Scientist: A histidine on a strand of the chaperone NapD, from Pseudomonadota, sits where both chains of our antibody Fv meet the target. I number each chain sequentially.

The target sequence is: MNIAGVLIHSLPGSTETVKHSLTTLPGVEVHAVSADGRMVVTVEGESADALADAFRGFNNMSGVLSAAMVYHHFDSDSGQET

The starting design is: VH: QVQLVQSGAEVKKPGSSVKVSCKASGGSINDLAISWVRQAPGQGLEWMGWIIPIFGMPNYAQKFQGRVIITADESSNTAYMELNSLKSEDTAVYYCAKIKSRLIENGGIAGLSALDIWGQGTMVTVSS VL: DIVLTQTPLSLPVSLGDQASISCRSSQSLVTSNGKTNLHWYLQKPGQSPKLLIYKVSNRASGVPDRFSGSGSGTDFTLKISRVEAEDLGVYFCSQYDPTPPYTFGAGTKLELK

Predicted starting complex, target first:
């Protein structure tokens, strides 16, 4: 299993739009949203590269001020990366 | 199994503060997500806020923003809820509760949902 | 805020009766990823609430199979197939949309006739 926990902070007024955009992405789940626009997000994927790509996508998302990886777990079995 | 034990009942004057503790056993507080809910006498349940310690992230209901501080302390394995500027309408039983979640290998949580384990409650009475 | 309306507010029963409690949401609880965070709690007199049903229909650990939950969208139901004395108390529905707040219904008191 390859999973990352990400803390996203959205612009004021963009929180619902950002939340909706995140929930449409494969392997992404929004677990919590604070009143000031911070979001607890996990992303699951097939490889470390897939998670890195998703994380870069968060940083480029309209309405996102920042995305920070808080934890990650990558499967040590390299055969799962193909 | 995780258990939550809260501090004892308190009687407070208007304008003062109360800090209720919620000690976890059977697991580390840093592996949990903790919610605070209150119940005024004869009334329903009102969510106050939560904390997810691994994200360093408290979150407060808008009604309590600016008056409530929710923290967690790993060394004592205890969560705290502090409510400031108390009014008579703050008289209630205050509960801490664990949010049901999936623990991620190497630390981390996901899948936050229901409140599956509740503390015994702490009665806070605010009277002049 | 999402408002949860429970009916009835009081439900008098005899032991052995079937009981049914409704929870209606002011808006759909189905999120864009298909999840529904609608939960049920029982609070017995003098006790903390206890989780009965999570995510519409899943029984919490130790909850007897006479309890069942169902529903979708805005309309949800908790059923008790045969009421026992230990089932008496106040039942709350609740919802969690990851956007605040976490909200509760006003409660339904299950009590003896």
């Amino acid at each position: 299993m390859n999973i990352a926990g990400v803390l996203i902070h959205s612009l004021p007024g963009s929180t619902e739009t950002v939340k909706h955009s995140l929930t449409t992405l494969p392997g992404v789940e929004v677990h919590a949203v604070s009143a000031d626009g911070r979001m607890v997000v996990t992303v699951e994927g097939e490889s470390a590269d897939a998670l890195a790509d998703a994380f870069r996508g968060f940083n480029n998302m309209s309405g996102v001020l920042s995305a920070a990886m808080v934890y990650h777990h990558f499967d040590s079995d390299s055969g799962q990366e193909t | 199994q995780v258990q939550l034990v809260q501090s004892g009942a308190e009687v407070k004057k208007p304008g003062s503060s109360v800090k209720v503790s919620c000690k976890a056993s059977g697991g580390s507080i840093n592996d949990l997500a903790i919610s605070w809910v209150r119940q005024a006498p004869g009334q329903g349940l009102e969510w106050m806020g939560w904390i997810i310690p691994i994200f360093g992230m408290p979150n407060y209901a808008q009604k309590f923003q600016g008056r409530v501080i929710i923290t967690a302390d790993e060394s004592s394995n205890t969560a705290y809820m502090e409510l400031n500027s108390l009014k008579s309408e703050d008289t209630a039983v205050y509960y801490c509760a664990k949010i049901k979640s999936r623990l991620i290998e190497n630390g981390g949580i996901a899948g936050l949902s229901a409140l599956d384990i509740w503390g015994q409650g702490t009665m806070v009475t605010v009277s002049s | 805020d999402i408002v949860l309306t429970q009916t009835p507010l009081s439900l008098p029963v005899s032991l052995g009766d079937q009981a049914s409690i409704s929870c209606r949401s002011s808006q759909s609880l189905v999120t864009s990823n298909g999840k529904t965070n609608l939960h049920w709690y029982l609070q017995k007199p003098g006790q903390s609430p206890k989780l009965l049903i999570y995510k519409v229909s899943n029984r919490a650990s130790g909850v007897p199979d006479r309890f069942s939950g169902s529903g979708s969208g805005t309309d949800f139901t908790l059923k008790i197939s045969r009421v026992e004395a230990e089932d008496l108390g106040v039942y709350f529905c609740s919802q969690y949309d990851p956007t605040p707040p976490y909200t509760f219904g006003a409660g339904t008191k299950l009590e003896l006739k």

Colleague: That is NapD's His31. All the structures and binding effects here are computed, and none has been checked by experiment.

Scientist: What happens with phenylalanine in place of VH Ile104 and serine in place of VL Thr99?

Colleague: The mutant comes out ahead in the prediction and becomes the reference, our running best. VH Ile104 touches only NapD's Ile3, while the larger ring also reaches His73, Ser78 and Gly79. VL Ser99 trades threonine's hydrogen bond to target Lys19 for one to Glu16. Either replacement could be responsible.

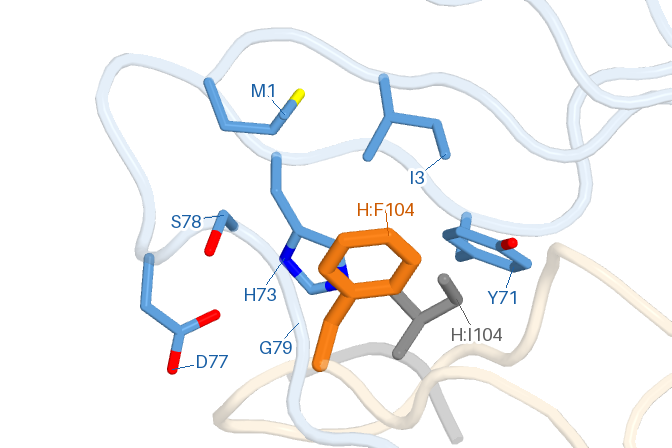
VH Ile104 to phenylalanine near NapD's Ile3, His73, Ser78 and Gly79, with the old side chain gray, the new one orange and target residues blue. Here and below, any dashes link polar atoms that lie close in one sampled model; the discussion ignores those that don't recur across predictions.

Scientist: And leucine in place of VH Phe55, with valine in place of VH Arg102?

Colleague: That is a large predicted loss. In the reference, the ring lies against NapD's Val40, Val70 and Tyr71, and the arginine pairs with its Glu44. The mutant cannot be placed reliably, so I can only suspect that the ring, the charge or both are missed.

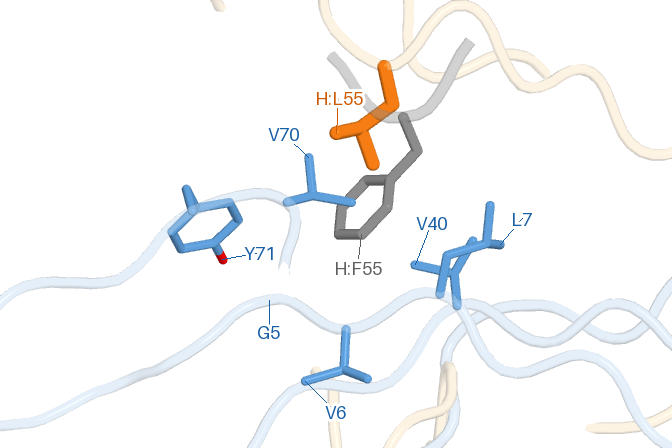
VH Phe55 to leucine, overlaid on the reference pose, near NapD's Val40, Val70 and Tyr71.

Scientist: What about arginine in place of VH Ile52?

Colleague: It is computed to be strongly unfavorable, and its binding position is uncertain. Isoleucine rests on NapD's Val40, a nonpolar spot that probably suits a long, charged side chain poorly.

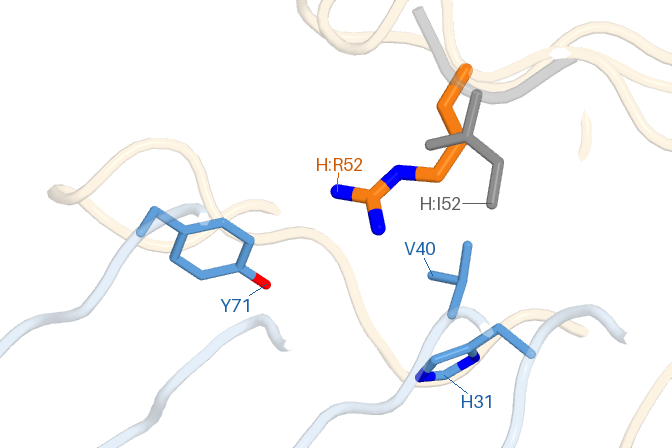
VH Ile52 to arginine, overlaid on the reference pose, near NapD's His31, Val40 and Tyr71.

Scientist: Valine in place of VH Pro58?

Colleague: This is a large predicted gain, and the new reference. Proline only grazes NapD's Arg38, whereas valine makes a main-chain hydrogen bond with Ala35. Proline has no amide hydrogen to donate, so freeing the backbone may be what counts. VH Trp50 also gains contact with target Val33 and Ser34.

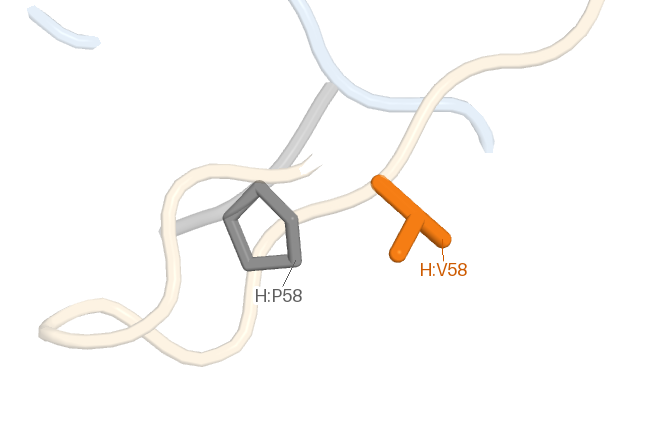
VH Pro58 to valine, with no target residue near enough to be drawn.

Scientist: How about asparagine in place of VH Asp116 and phenylalanine in place of VL Tyr96?

Colleague: The pair is far inferior by the score. Either residue at VH 116 merely brushes NapD's Thr82, but phenylalanine lacks the hydroxyl that bonds to the backbone of target His31. That lost bond is the likelier cause, though it is not isolated.

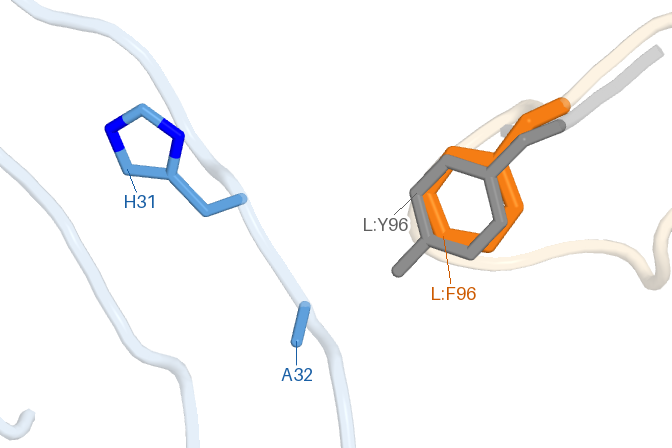
VL Tyr96 to phenylalanine beside NapD's His31 and Ala32.

Scientist: Within VH, what of tyrosine in place of Phe55, aspartate in place of Gly56 and glycine in place of Glu105?

Colleague: Together they are expected to enhance affinity, and all three pass into the reference. Tyrosine keeps the packing on NapD's Leu7 and Val40 but loses Val70, and both VH 55 and 56 retain backbone bonds to target Arg38. Glycine removes a negative charge near target Asp77. Relieving that repulsion plausibly helps, but the effects cannot be separated.

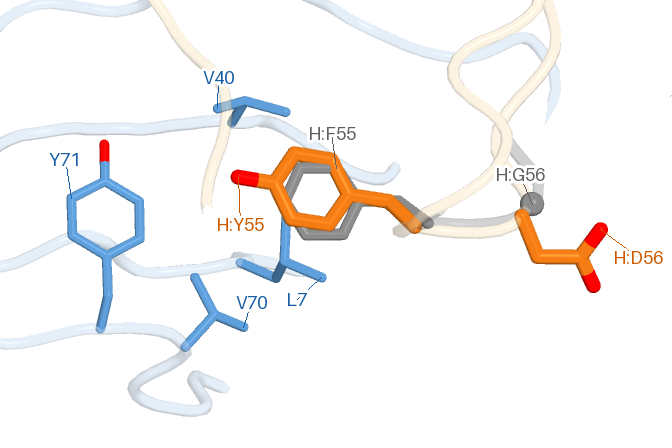
VH Phe55 to tyrosine and VH Gly56 to aspartate, with NapD's Leu7, Val40, Val70 and Tyr71.

Scientist: Arginine in place of VH Lys100?

Colleague: The prediction is essentially level, so lysine stays. Both form a salt bridge with NapD's Glu81, suggesting that either positive side chain serves.

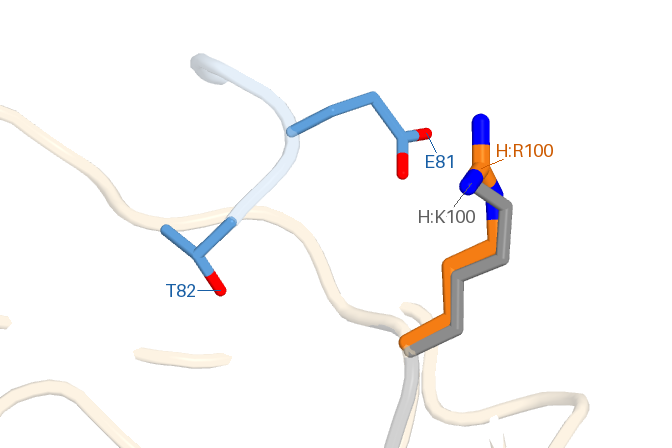
VH Lys100 to arginine beside NapD's Glu81 and Thr82.

Scientist: Suppose we put serine in place of VH Arg102 and glycine in place of VL Ser99.

Colleague: That mutant comes out behind in the prediction. In the current reference, the arginine hydrogen-bonds to NapD's Ser78 and Gly79 and pairs with Glu81, and serine is too short to substitute. Glycine gives up bonds to target Glu16 and Lys19. Both losses may contribute.

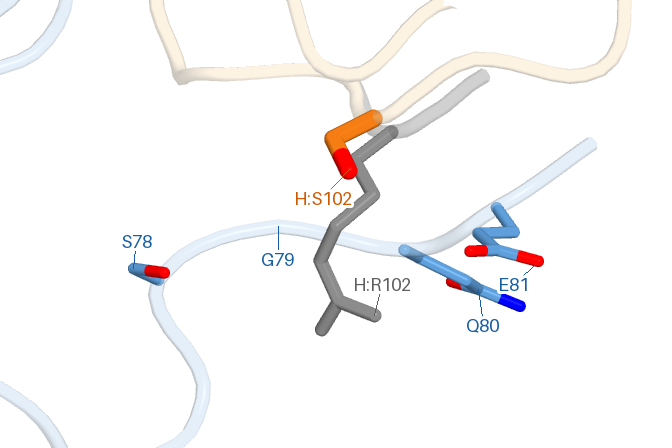
VH Arg102 to serine beside NapD's Ser78 through Glu81.

Scientist: And arginine in place of VH Leu112?

Colleague: It is expected to reduce affinity sharply. Leucine makes only slight contact with NapD's His31 and Ala32, and the mutant has no trustworthy modelled arrangement. Perhaps the space cannot accommodate a bulky charge, but the contacts do not settle it.

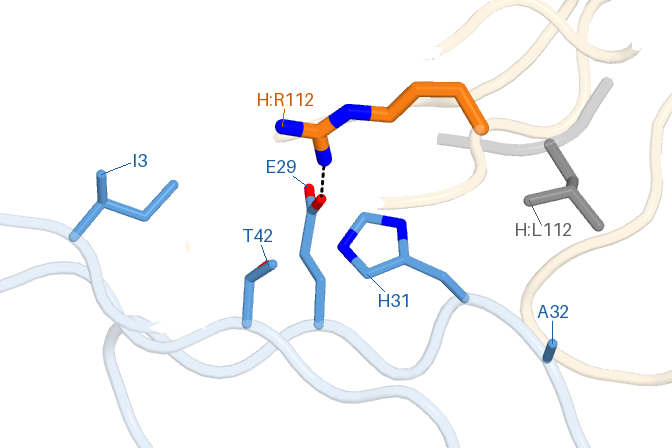
VH Leu112 to arginine near NapD's Glu29, His31 and Ala32.

Scientist: What about serine in place of VH Arg102, tyrosine in place of VH Asn106 and leucine in place of VL Asp97?

Colleague: The combination falls far behind in the prediction. None of the new residues holds a stable contact. The arginine's network goes, along with the asparagine's packing on NapD's Tyr71 and the aspartate's salt bridge to Lys19. Neighboring VH Leu103 and Phe104 also lose contacts with the target's tail.

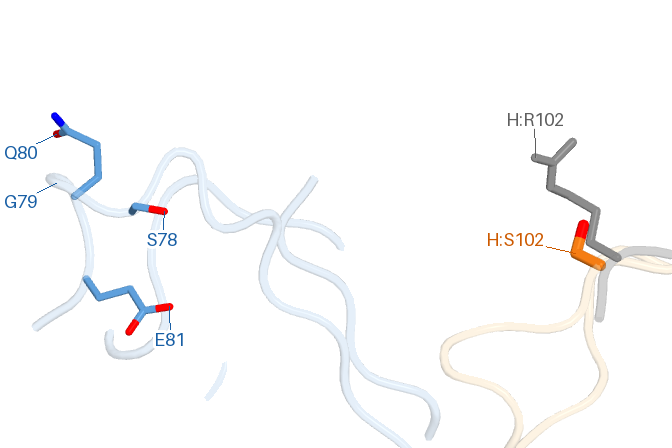
VH Arg102 to serine, with NapD's Ser78, Gly79, Gln80 and Glu81.

Scientist: Proline in place of VH Val58, asparagine in place of VH Ser101 and valine in place of VL Pro98?

Colleague: These are computed to be very unfavorable. The asparagine preserves serine's bonds to NapD's Thr82, and the VL valine adds a backbone bond to Val33. Restoring proline, however, removes the bond to target Ala35. That is my main suspect, since the opposite replacement alone is a large predicted gain.

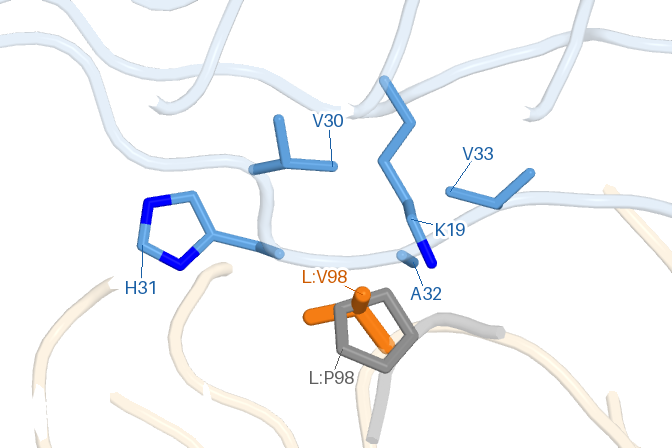
VL Pro98 to valine near NapD's Lys19 and Val30 through Val33.

Scientist: How does serine in place of VH Asn106 fare, with glutamate in place of VH Gly108?

Colleague: It is inferior by the score. Serine loses most of the packing on NapD's Tyr71, while glutamate gains contact with Val70 and Tyr71. Putting a charge against those largely nonpolar side chains may be a poor exchange.

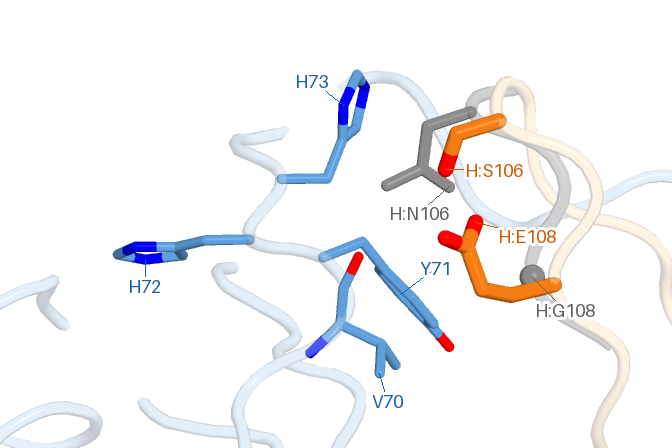
VH Asn106 to serine and VH Gly108 to glutamate beside NapD's Val70 through His73.

Scientist: Alanine in place of VH Asp56 and serine in place of VL Lys35?

Colleague: Predicted affinity hardly moves, and the reference stands. The bond from VH 56 to NapD's Arg38 uses the backbone, so alanine keeps it. Serine drops the salt bridge to target Glu29, which seems dispensable unless the two replacements offset each other.

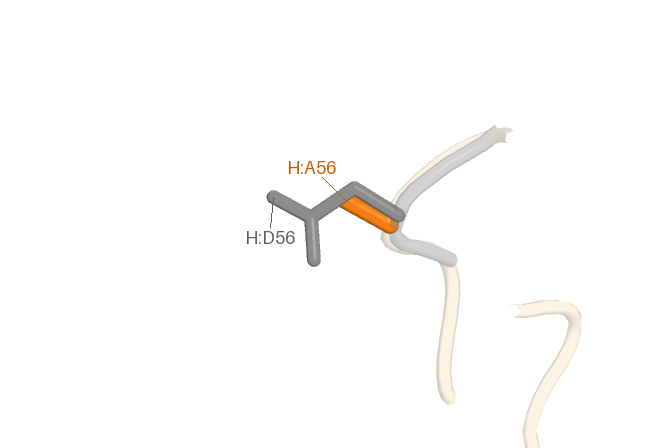
VH Asp56 to alanine, with no target residue within drawing range.

Scientist: And serine in place of VH Gly108, proline in place of VH Ala110 and phenylalanine in place of VL Tyr96?

Colleague: The predicted loss is large. Serine finds no lasting contact, proline sits more loosely on NapD's His31 than alanine, and the tyrosine's bond to that histidine's backbone disappears. Several VH contacts with target Glu81 and Thr82 go too, so the cause may be shared.

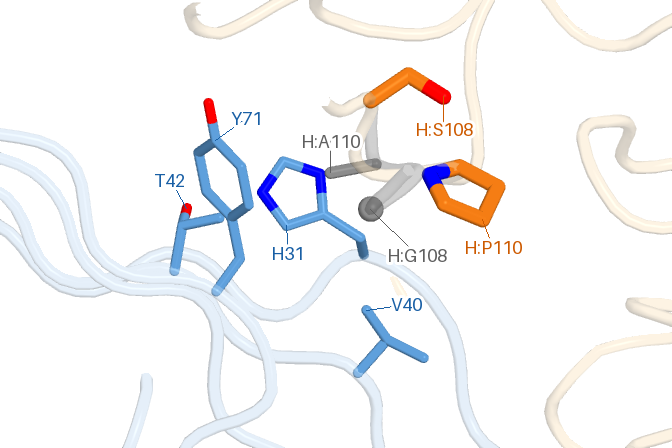
VH Ala110 to proline and VH Gly108 to serine near NapD's His31, Val40, Thr42 and Tyr71.

Scientist: What about phenylalanine in place of VH Leu112, glutamate in place of VL Lys35 and glycine in place of VL Asp97?

Colleague: This mutant is expected to reduce affinity greatly. The ring gains packing on NapD's His31 and Ala32, but the salt bridges to Glu29 and Lys19 vanish, and VL Tyr96 loses its hydrogen bond. The new glutamate might also be repelled by target Glu29.

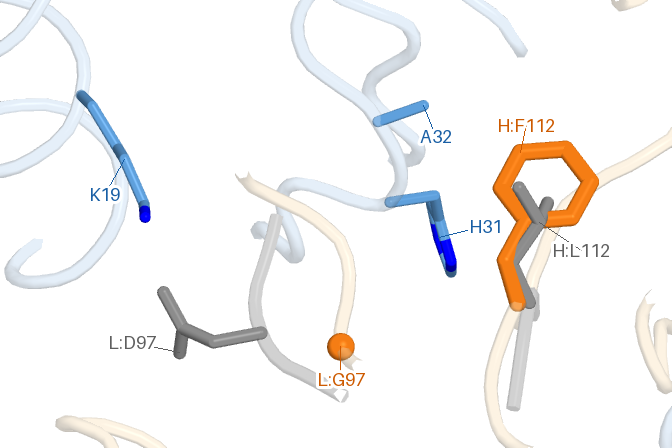
VH Leu112 to phenylalanine and VL Asp97 to glycine, with NapD's Lys19, His31 and Ala32.

Scientist: Threonine in place of VH Lys98?

Colleague: It comes out far behind in the prediction. Lysine lies against NapD's Thr82 and bonds to its backbone, which the shorter threonine fails to do. The binder shifts, VH Lys100 loses its bridge to target Glu81, and VH Ser101 loses backbone bonds to Thr82. The lysine seems to anchor this whole stretch.

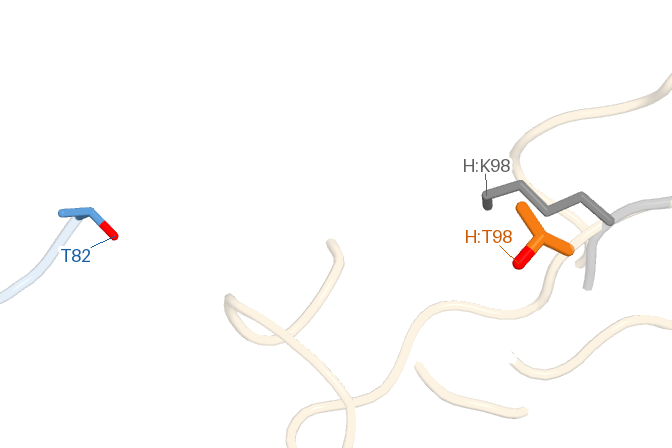
VH Lys98 to threonine beside NapD's Thr82.

Scientist: Which design is best overall?

Colleague: The reference carrying VH Tyr55, Asp56, Val58, Phe104 and Gly105, plus VL Ser99. It is far superior to the start by the score, although its modelled interface is only moderately certain.

Its sequence is: VH: QVQLVQSGAEVKKPGSSVKVSCKASGGSINDLAISWVRQAPGQGLEWMGWIIPIYDMVNYAQKFQGRVIITADESSNTAYMELNSLKSEDTAVYYCAKIKSRLFGNGGIAGLSALDIWGQGTMVTVSS VL: DIVLTQTPLSLPVSLGDQASISCRSSQSLVTSNGKTNLHWYLQKPGQSPKLLIYKVSNRASGVPDRFSGSGSGTDFTLKISRVEAEDLGVYFCSQYDPSPPYTFGAGTKLELK

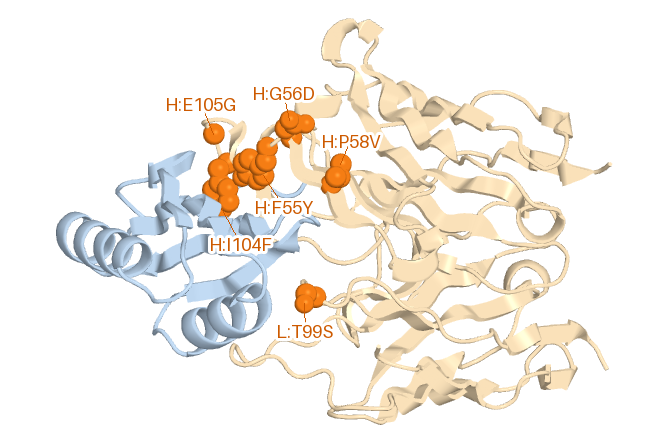
The final complex, with NapD pale blue, the binder pale orange and side chains that differ from the start as orange spheres.

Scientist: So what does NapD want from a binder?

Colleague: Along its His31 strand and the adjoining loop, the predictions favor hydrogen bonds to the backbone, from a tyrosine at VL 96 and from a main chain free of proline at VH 58. Around target Val40 and Ile3, they favor nonpolar packing, with isoleucine at VH 52 and aromatic rings at VH 55 and 104. The acidic tail suits long, positive side chains at VH 98, 100 and 102, while target Lys19 is partnered by VL Asp97 and Ser99.

They argue against arginine at VH 52 or 112, threonine at VH 98, and probably a negative charge near target Asp77. The evidence is firmest at VH 52, 58, 98, 100 and 112, where replacements appear on their own.